Side-chain replacements in an antibody Fv against a trigger factor domain protein

The target is the trigger factor C-terminal domain-containing protein from Candidatus Saccharibacteria.

Target sequence: MVEDETRTVSAGAQTASFEEPDLTGLTQDQLIDLFVNNLVEEKGQNISETEKQQIADDLKDAVMTEILMSLPDYLVNKINDSFENGTASEEMIESVVEESGIDASKIAEKVMIKFRDDYLNNKEEM

Starting Fv, with each chain numbered sequentially: VH: QVQLQESGPGLVKPSQTLSLTCSFSGFSYKELPLAAGWIRQPSGKGLEWLAHIRVHQRKHYNPSLKSRLTISKDTSKNQVSLKITSVTAADTAVYFCAHFKTPARSFDYWGQGTLVTVSS VL: DIQMTQSTSSLSASVGDRVTITCRASQSINSYLNWYQQKPGKAVKLLIYYASNLQSGVPSRFSGSGSGTDYTLTISSLQQEDFATYFCQQGLLYPLTFGQGTKLEIK

Predicted starting complex, target first:
């Protein structure tokens, strides 16, 4: 019964080698999806595409959270003040992040490395 | 000292829309970006997850109630809200809001709950 | 949907006892299993996340274990304040689902 595709990556389907992916032309979401696919393969888990999508969403949350935690205090104060006066918005917060000068790519890389280590070692730190 | 507080109507008549609001306080946005969900508990019964919204705005609904549920986040007010349309007596419960945490997909901070009674 | 079953609805024990509470999933949940404590008049408290990790501020007498479909919460030496209802919850797939609860009564 080959129609039950969501349950099966056999033990023999784990790749014998891991190639570095070609990253040119990929969107941020495609890069996260590729990272999660490679991570799941490295651990040797047989999980569904739905489960992979949920892991990818968790990684997006972790990256966003760390980007916000990396803002300089004066910009955090600006965001907090905007909540008190009712002017906060998702667009304003995104603009503050863009203007902050933080290296979002390096922050994302650090988060993804930690996420990988936690996933492969079955850890979650809170 | 993160605090979550539910606000709701107490009493709602059948067929009306139940509106609930969860207000976050005692936090820096840096430490606790808004991600929250709603769980309810009928008297003497277990917990039922209703919906939650992620930091990056993706919404998840319990499919058994999905057509009746709307979750939203109001960033300007530090609030997450839930609407339940066409309520019946079966919707009588204590409603909790709780902060949603990944990757365990757990609820690490809860409000104390607000009782909503659906009665004529 | 993943059903979570706590086969024991009520459990009595004495202070100092080692207590275990069990939770079974209708399918493998890959350790996406969280434990909560509910006391009357108090906010629900997360105890254990991802099967075995102790939440900050939770006493070390609480521990979690298990894999696949079978999980346990253990209280190594029961205290008077541990009188409560305990719920498990799976975080693997939506809808997120809870067990029916186990009420722990202290003799």
């Amino acid at each position: 019964m080959v129609e039950d595709e969501t349950r099966t990556v056999s033990a023999g389907a784990q790749t014998a080698s891991f190639e570095e992916p070609d990253l040119t032309g990929l969107t941020q979401d495609q890069l996260i999806d590729l990272f999660v696919n490679n991570l799941v393969e490295e651990k040797g888990q047989n999980i569904s595409e739905t489960e992979k999508q949920q892991i990818a969403d968790d990684l997006k949350d972790a990256v966003m959270t760390e980007i916000l935690m990396s803002l300089p205090d004066y910009l955090v104060n600006k965001i907090n003040d905007s909540f008190e006066n009712g002017t906060a918005s998702e667009e304003m917060i995104e603009s503050v992040v863009e203007e902050s000068g933080i290296d979002a790519s390096k922050i994302a890389e650090k988060v993804m490395i930690k996420f990988r280590d936690d996933y492969l070692n079955n850890k979650e730190e809170m | 000292q993160v605090q979550l507080q539910e606000s709701g109507p107490g009493l709602v008549k059948p067929s009306q829309t139940l509106s609930l609001t969860c207000s976050f306080s005692g936090f820096s946005y840096k430490e606790l970006p808004l991600a929250a969900g709603w769980i309810r508990q009928p008297s003497g019964k277990g917990l039922e997850w209703l919906a939650h919204i992620r930091v990056h705005q993706r919404k998840h609904y319990n499919p058994s109630l999905k057509s009746r549920l709307t979750i939203s986040k109001d960033t300007s007010k530090n609030q997450v809200s839930l609407k339940i349309t066409s309520v019946t007596a079966a919707d009588t419960a204590v409603y909790f809001c709780a902060h949603f945490k990944t990757p365990a997909r757990s609820f690490d901070y809860w409000g104390q709950g607000t009782l909503v009674t659906v009665s004529s | 949907d993943i059903q979570m079953t706590q086969s024991t609805s009520s459990l009595s024990a004495s202070v100092g006892d080692r207590v275990t509470i069990t939770c079974r999933a209708s399918q493998s949940i890959n350790s996406y299993l969280n434990w909560y404590q509910q006391k009357p008049g108090k906010a629900v408290k997360l105890l254990i996340y991802y099967a075995s990790n102790l939440q900050s501020g939770v006493p070390s007498r609480f521990s979690g274990s298990g894999s696949g479909t079978d999980y346990t919460l253990t209280i190594s030496s029961l205290q008077q304040e541990d009188f409560a209802t305990y719920f498990c919850q799976q975080g693997l797939l939506y809808p997120l689902t809870f067990g029916q609860g186990t009420k722990l009564e202290i003799k």

All structures and changes in binding described here are computational predictions, not laboratory measurements.

1. The first variant has arginine in place of light-chain Asn30, which only grazes the target's Ile47. Computed binding goes up, and this becomes the working design. The arginine forms a salt bridge with target Glu51 and rests against Glu125. Its length and positive charge probably let it engage acidic groups that the short, neutral asparagine leaves unused.

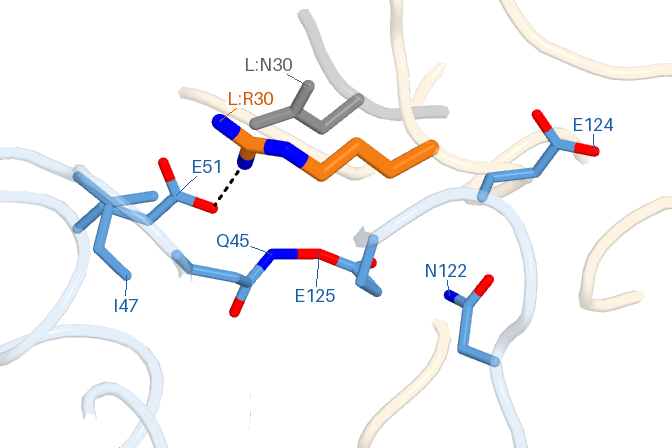
Arginine in place of light-chain Asn30, with the old side chain gray, the new one orange, and target residues including Ile47, Glu51 and Glu125 blue. In every panel, a dashed line is a polar contact in that particular model; the text counts only contacts that most of the models share.

2. Tyrosine is tried in place of heavy-chain Val55, which lies against the target's Asp61 and Met64 and hydrogen-bonds to Asp61 through the backbone. The variant ranks far worse than the working design, so valine stays. Tyrosine meets target Thr65 and Leu68 instead, the backbone bond disappears, and the Fv settles differently, drawing heavy-chain His56 away from target Asp57 and Lys60. The ring seems too large for the space that valine fills.

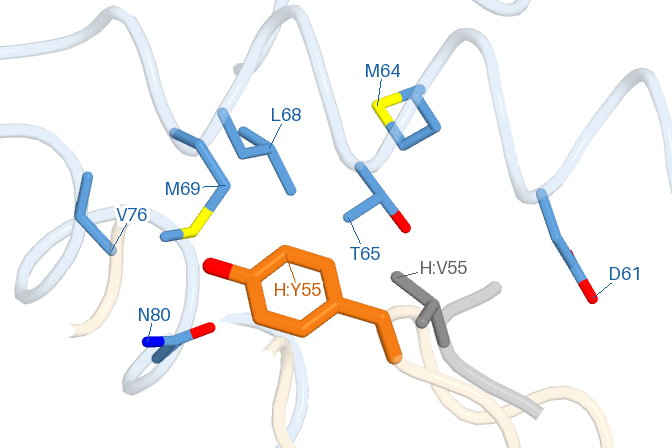
Tyrosine in place of heavy-chain Val55, near target Asp61, Met64, Thr65 and Leu68.

3. This variant carries glutamine in place of heavy-chain His56, which hydrogen-bonds to the target's Asp57 and Asp61 and leans on Lys60. The replacement is predicted to be harmful and is dropped. Glutamine touches only target Phe83, the binding orientation changes, and heavy-chain Val55 loses its backbone bond to target Asp61. Although glutamine can form hydrogen bonds, its flexible amide apparently cannot stand in for a ring that engages both aspartates.

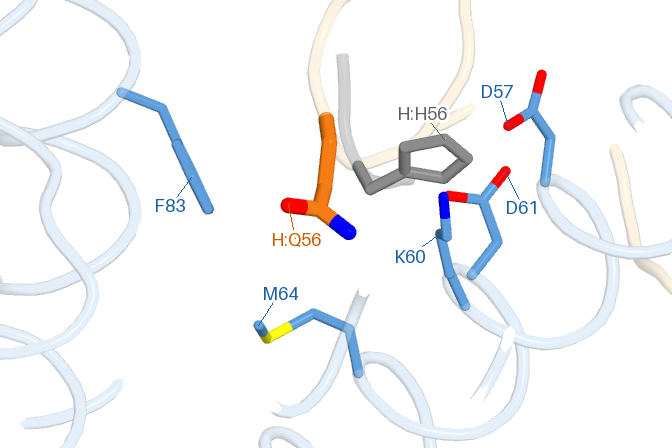
Glutamine in place of heavy-chain His56, with target Asp57, Lys60, Asp61 and Phe83.

4. Two heavy-chain replacements come together: histidine in place of Arg58 and lysine in place of Arg105. Arg58 forms a salt bridge with target Asp57, while Arg105 pairs with target Asp58 and lies along Gln54. Computed binding falls sharply, and both arginines are retained. The histidine scarcely reaches target Asp57, and the lysine keeps the bridge to Asp58 but gives up Gln54. The lost charge pair is a plausible cause, though either replacement could contribute.

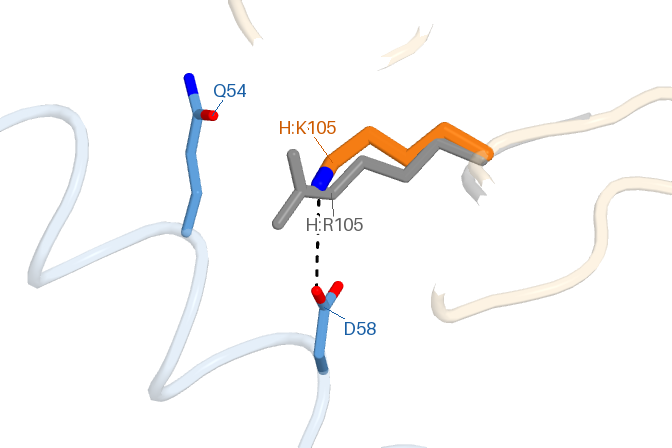
Lysine in place of heavy-chain Arg105 beside target Gln54 and Asp58, with the earlier binder superimposed on the new pose.

5. Proline goes in place of heavy-chain Thr102, which touches target Asp58, and alanine in place of light-chain Ser28, which has no consistent partner on the target. The pair ranks better, and both enter the working design. Proline contacts target Asp61 as well as Asp58, while alanine stays clear of the interface. Elsewhere, heavy-chain Tyr29 gains a hydrogen bond to target Asn77, and light-chain Tyr50 meets target Asn122. Proline may stiffen the third heavy-chain binding loop in a useful shape, but this variant cannot divide the credit between the replacements.

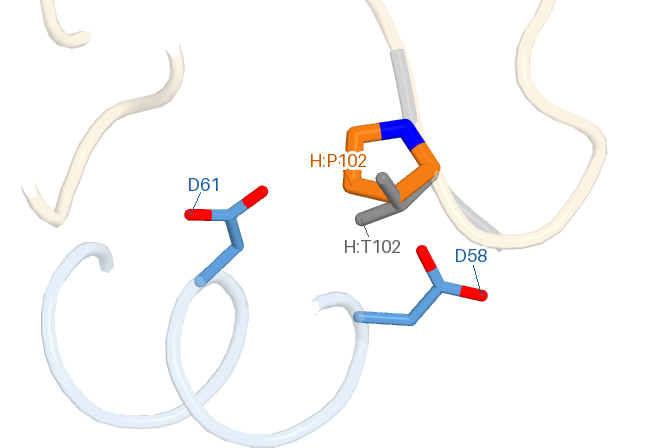
Proline in place of heavy-chain Thr102, next to target Asp58 and Asp61.

6. The next variant combines lysine in place of heavy-chain Arg54 with isoleucine in place of light-chain Leu92. The arginine forms salt bridges with target Asp58 and Asp61 and touches Asp57, whereas the leucine merely brushes target Glu51 and Gln54. It ranks far worse and is set aside. No reliable arrangement of the complex emerges, so there are no new contacts to interpret. Arginine's broad guanidinium group may span neighboring carboxylates better than lysine's amine does, although an effect of the isoleucine cannot be excluded.

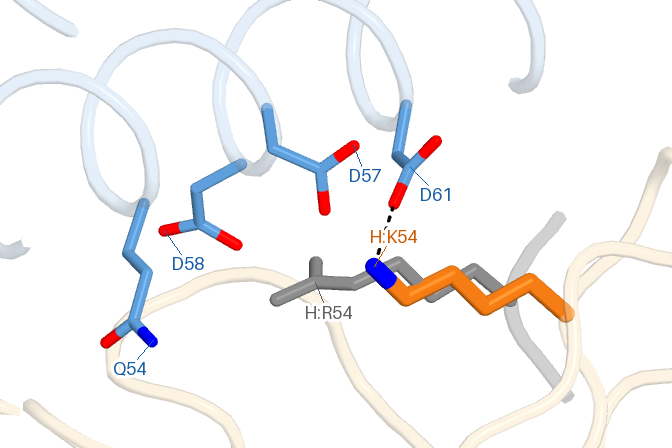
Lysine in place of heavy-chain Arg54, with target Gln54, Asp57, Asp58 and Asp61.

7. Here tyrosine stands in place of heavy-chain Arg58, the salt-bridge partner of target Asp57. Computed binding goes down, leaving the working design as it is. Tyrosine makes only glancing contact with that aspartate, the Fv moves on the target, and heavy-chain Tyr29 loses its bond to target Asn77. Because the replacement is made alone, it gives clearer evidence that arginine matters here, probably through its charge and reach.

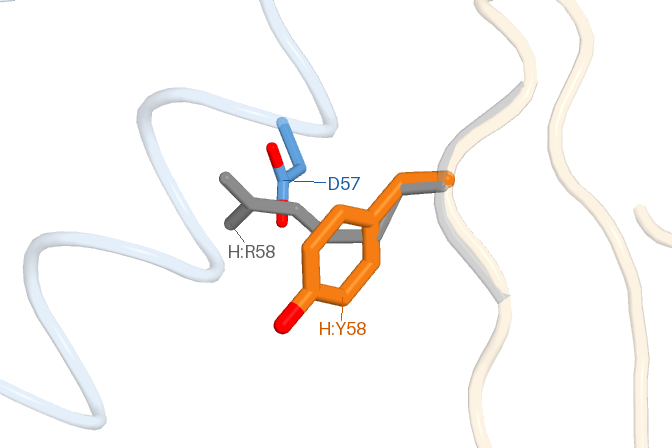
Tyrosine in place of heavy-chain Arg58 near target Asp57, with the earlier binder overlaid on the new pose.

8. The heavy chain receives lysine in place of Val55 and histidine in place of Arg58. The valine sits against target Met64 with a backbone bond to Asp61, and the arginine pairs with target Asp57. The combination is predicted to be very harmful, and neither replacement is kept. Lysine touches target Asp61 and hydrogen-bonds to Thr65, but the Met64 contact and the backbone bond are gone, while histidine offers target Asp57 a hydrogen bond instead of a salt bridge. The effects cannot be separated, but the new polar contacts appear to be a poor exchange for a nonpolar fit and a charge pair.

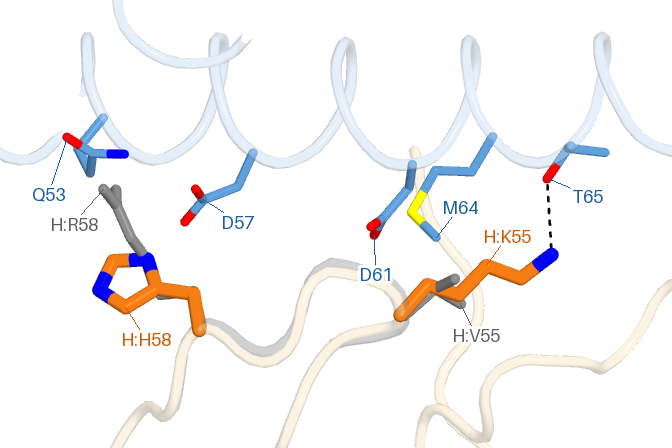
Lysine in place of heavy-chain Val55 and histidine in place of heavy-chain Arg58 near target Asp57, Asp61, Met64 and Thr65, with the earlier binder superimposed on the new pose.

9. Histidine is put in place of light-chain Ala28, which makes no lasting contact with the target. The ranking is about the same, and alanine remains. Histidine finds no partner either, which probably explains the tolerance. The bond from heavy-chain Tyr29 to target Asn77 disappears without evident cost, suggesting that it contributes little.

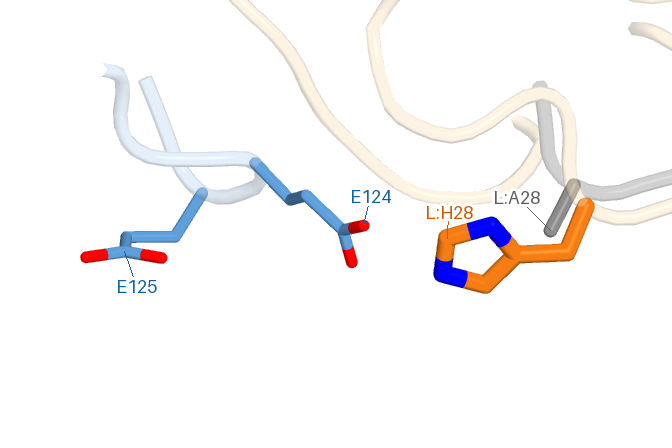
Histidine in place of light-chain Ala28, shown with target Glu124 and Glu125.

10. Lysine in place of heavy-chain Arg54 is now paired with valine in place of light-chain Tyr94. The arginine bridges target Asp58 and Asp61, and the tyrosine rests on target Gln54. Computed binding drops steeply, and the variant is discarded. Lysine forms salt bridges with target Asp57 and Asp58 but not Asp61, valine hardly reaches Gln54, and heavy-chain His56 loses its hold on target Asp57. Both variants with lysine at heavy-chain position 54 fare badly, which suggests that charge alone is not enough there, although each carries a second replacement.

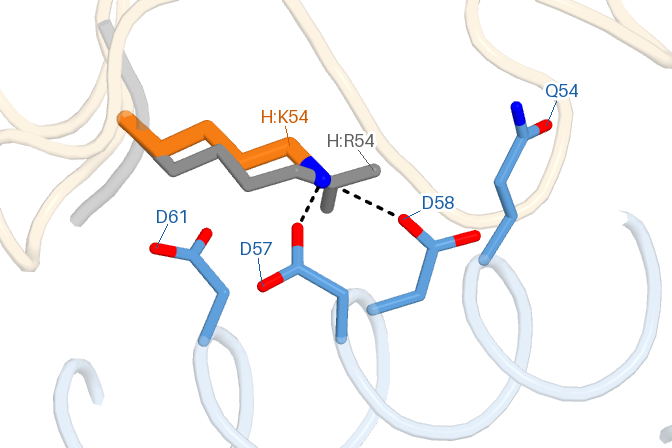
Lysine in place of heavy-chain Arg54, among target Gln54, Asp57, Asp58 and Asp61.

11. This variant has histidine in place of heavy-chain Gln57, whose contact is with target Phe83. It ranks better and becomes the working design. Histidine keeps that contact, hydrogen-bonds to target Asn80 and lies against Glu84. Heavy-chain Pro103 and light-chain Tyr50 also meet target Glu124, while contacts with target Asn77 and Asn122 lapse. A flat, polar ring probably suits this helical patch, where aromatic and polar side chains sit together.

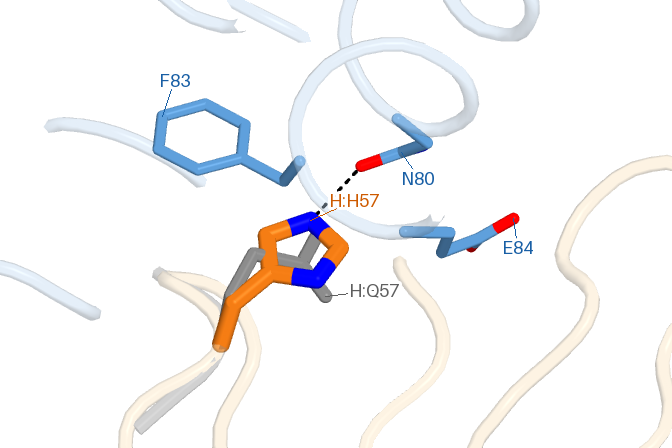
Histidine in place of heavy-chain Gln57, beside target Asn80, Phe83 and Glu84.

12. Tyrosine is introduced in place of heavy-chain Glu31, which just skims target Met69. The replacement is predicted to be harmless but brings no clear gain, and it is not carried forward. Tyrosine touches the methionine just as lightly. This position seems too peripheral for the exchange of a charge for a ring to matter.

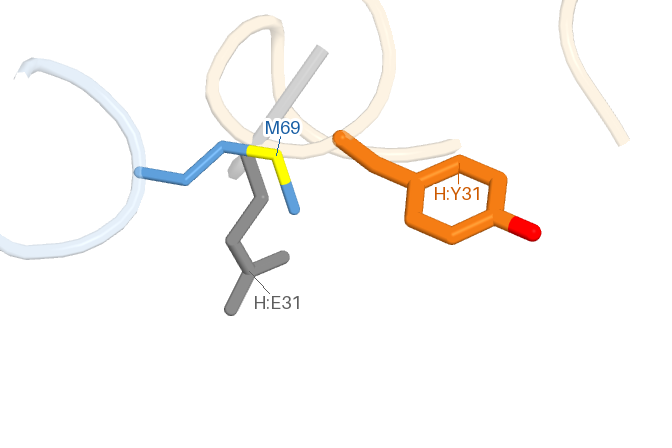
Tyrosine in place of heavy-chain Glu31, near target Met69.

13. The light chain takes tyrosine in place of Asn53, a residue with no regular target contact. Computed binding is essentially unchanged, so asparagine stays. The tyrosine also fails to engage the target. Heavy-chain Pro103 and light-chain Tyr50 lose touch with target Glu124, which implies that those contacts carry little weight.

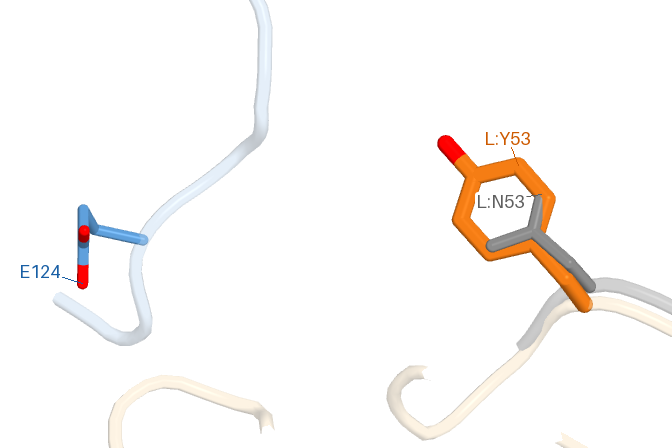
Tyrosine in place of light-chain Asn53, shown with target Glu124.

14. Leucine goes in place of heavy-chain His56, which touches target Lys60 and hydrogen-bonds to Asp57 and Asp61. The variant ranks worse, and histidine is kept. Leucine nestles against target Lys60, Met64 and Phe83, but its side chain cannot hydrogen-bond to the aspartates. Target Asp61 also loses the backbone bond with heavy-chain Val55 and its contact with heavy-chain Pro102. As with glutamine, the likely cost is the broken polar network, which added nonpolar contact does not repay.

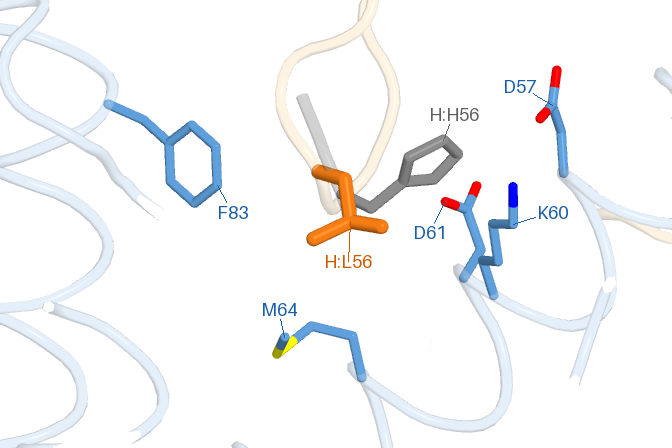
Leucine in place of heavy-chain His56, with target Asp57, Lys60, Asp61, Met64 and Phe83.

The best design of the series is variant 11, which ranks far better than the start and has a confidently predicted interface. Its light chain has alanine in place of Ser28 and arginine in place of Asn30, and its heavy chain has histidine in place of Gln57 and proline in place of Thr102.

Final design: VH: QVQLQESGPGLVKPSQTLSLTCSFSGFSYKELPLAAGWIRQPSGKGLEWLAHIRVHHRKHYNPSLKSRLTISKDTSKNQVSLKITSVTAADTAVYFCAHFKPPARSFDYWGQGTLVTVSS VL: DIQMTQSTSSLSASVGDRVTITCRASQAIRSYLNWYQQKPGKAVKLLIYYASNLQSGVPSRFSGSGSGTDYTLTISSLQQEDFATYFCQQGLLYPLTFGQGTKLEIK

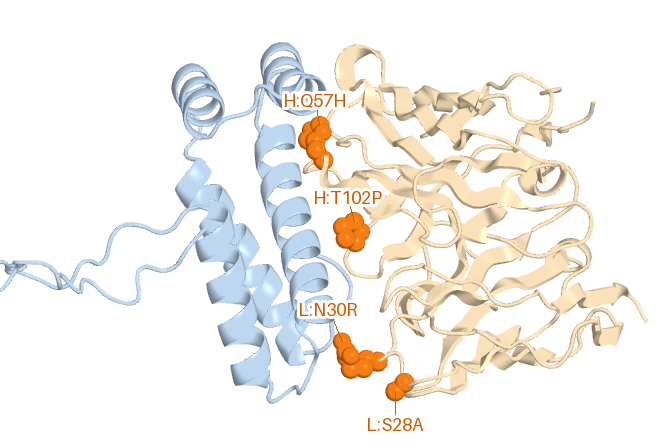
The whole final complex, with the target pale blue, the binder pale orange and the side chains that differ from the start as orange spheres.

The predictions favor a binder organized around the target's acidic helical patch of Asp57, Asp58 and Asp61. On the heavy chain, this means arginines at 54, 58 and 105 for salt bridges, histidine at 56 for hydrogen bonds, and a compact, nonpolar valine at 55 against target Met64. Single replacements support the choices at 55, 56 and 58. The evidence for the arginines at 54 and 105, for proline at 102, and for light-chain Tyr94 against target Gln54 comes from paired replacements.

On either side of this center, the predictions favor a long, positive side chain at light-chain 30, facing target Glu51, and a polar ring at heavy-chain 57, facing target Asn80, Phe83 and Glu84. Heavy-chain 31 and light-chain 28 and 53 tolerate the single replacements tried but gain nothing from them. The changes to avoid, on this computed evidence, are a bulky side chain at heavy-chain 55, loss of the hydrogen bonds at heavy-chain 56, and exchange of the central arginines, even for lysine.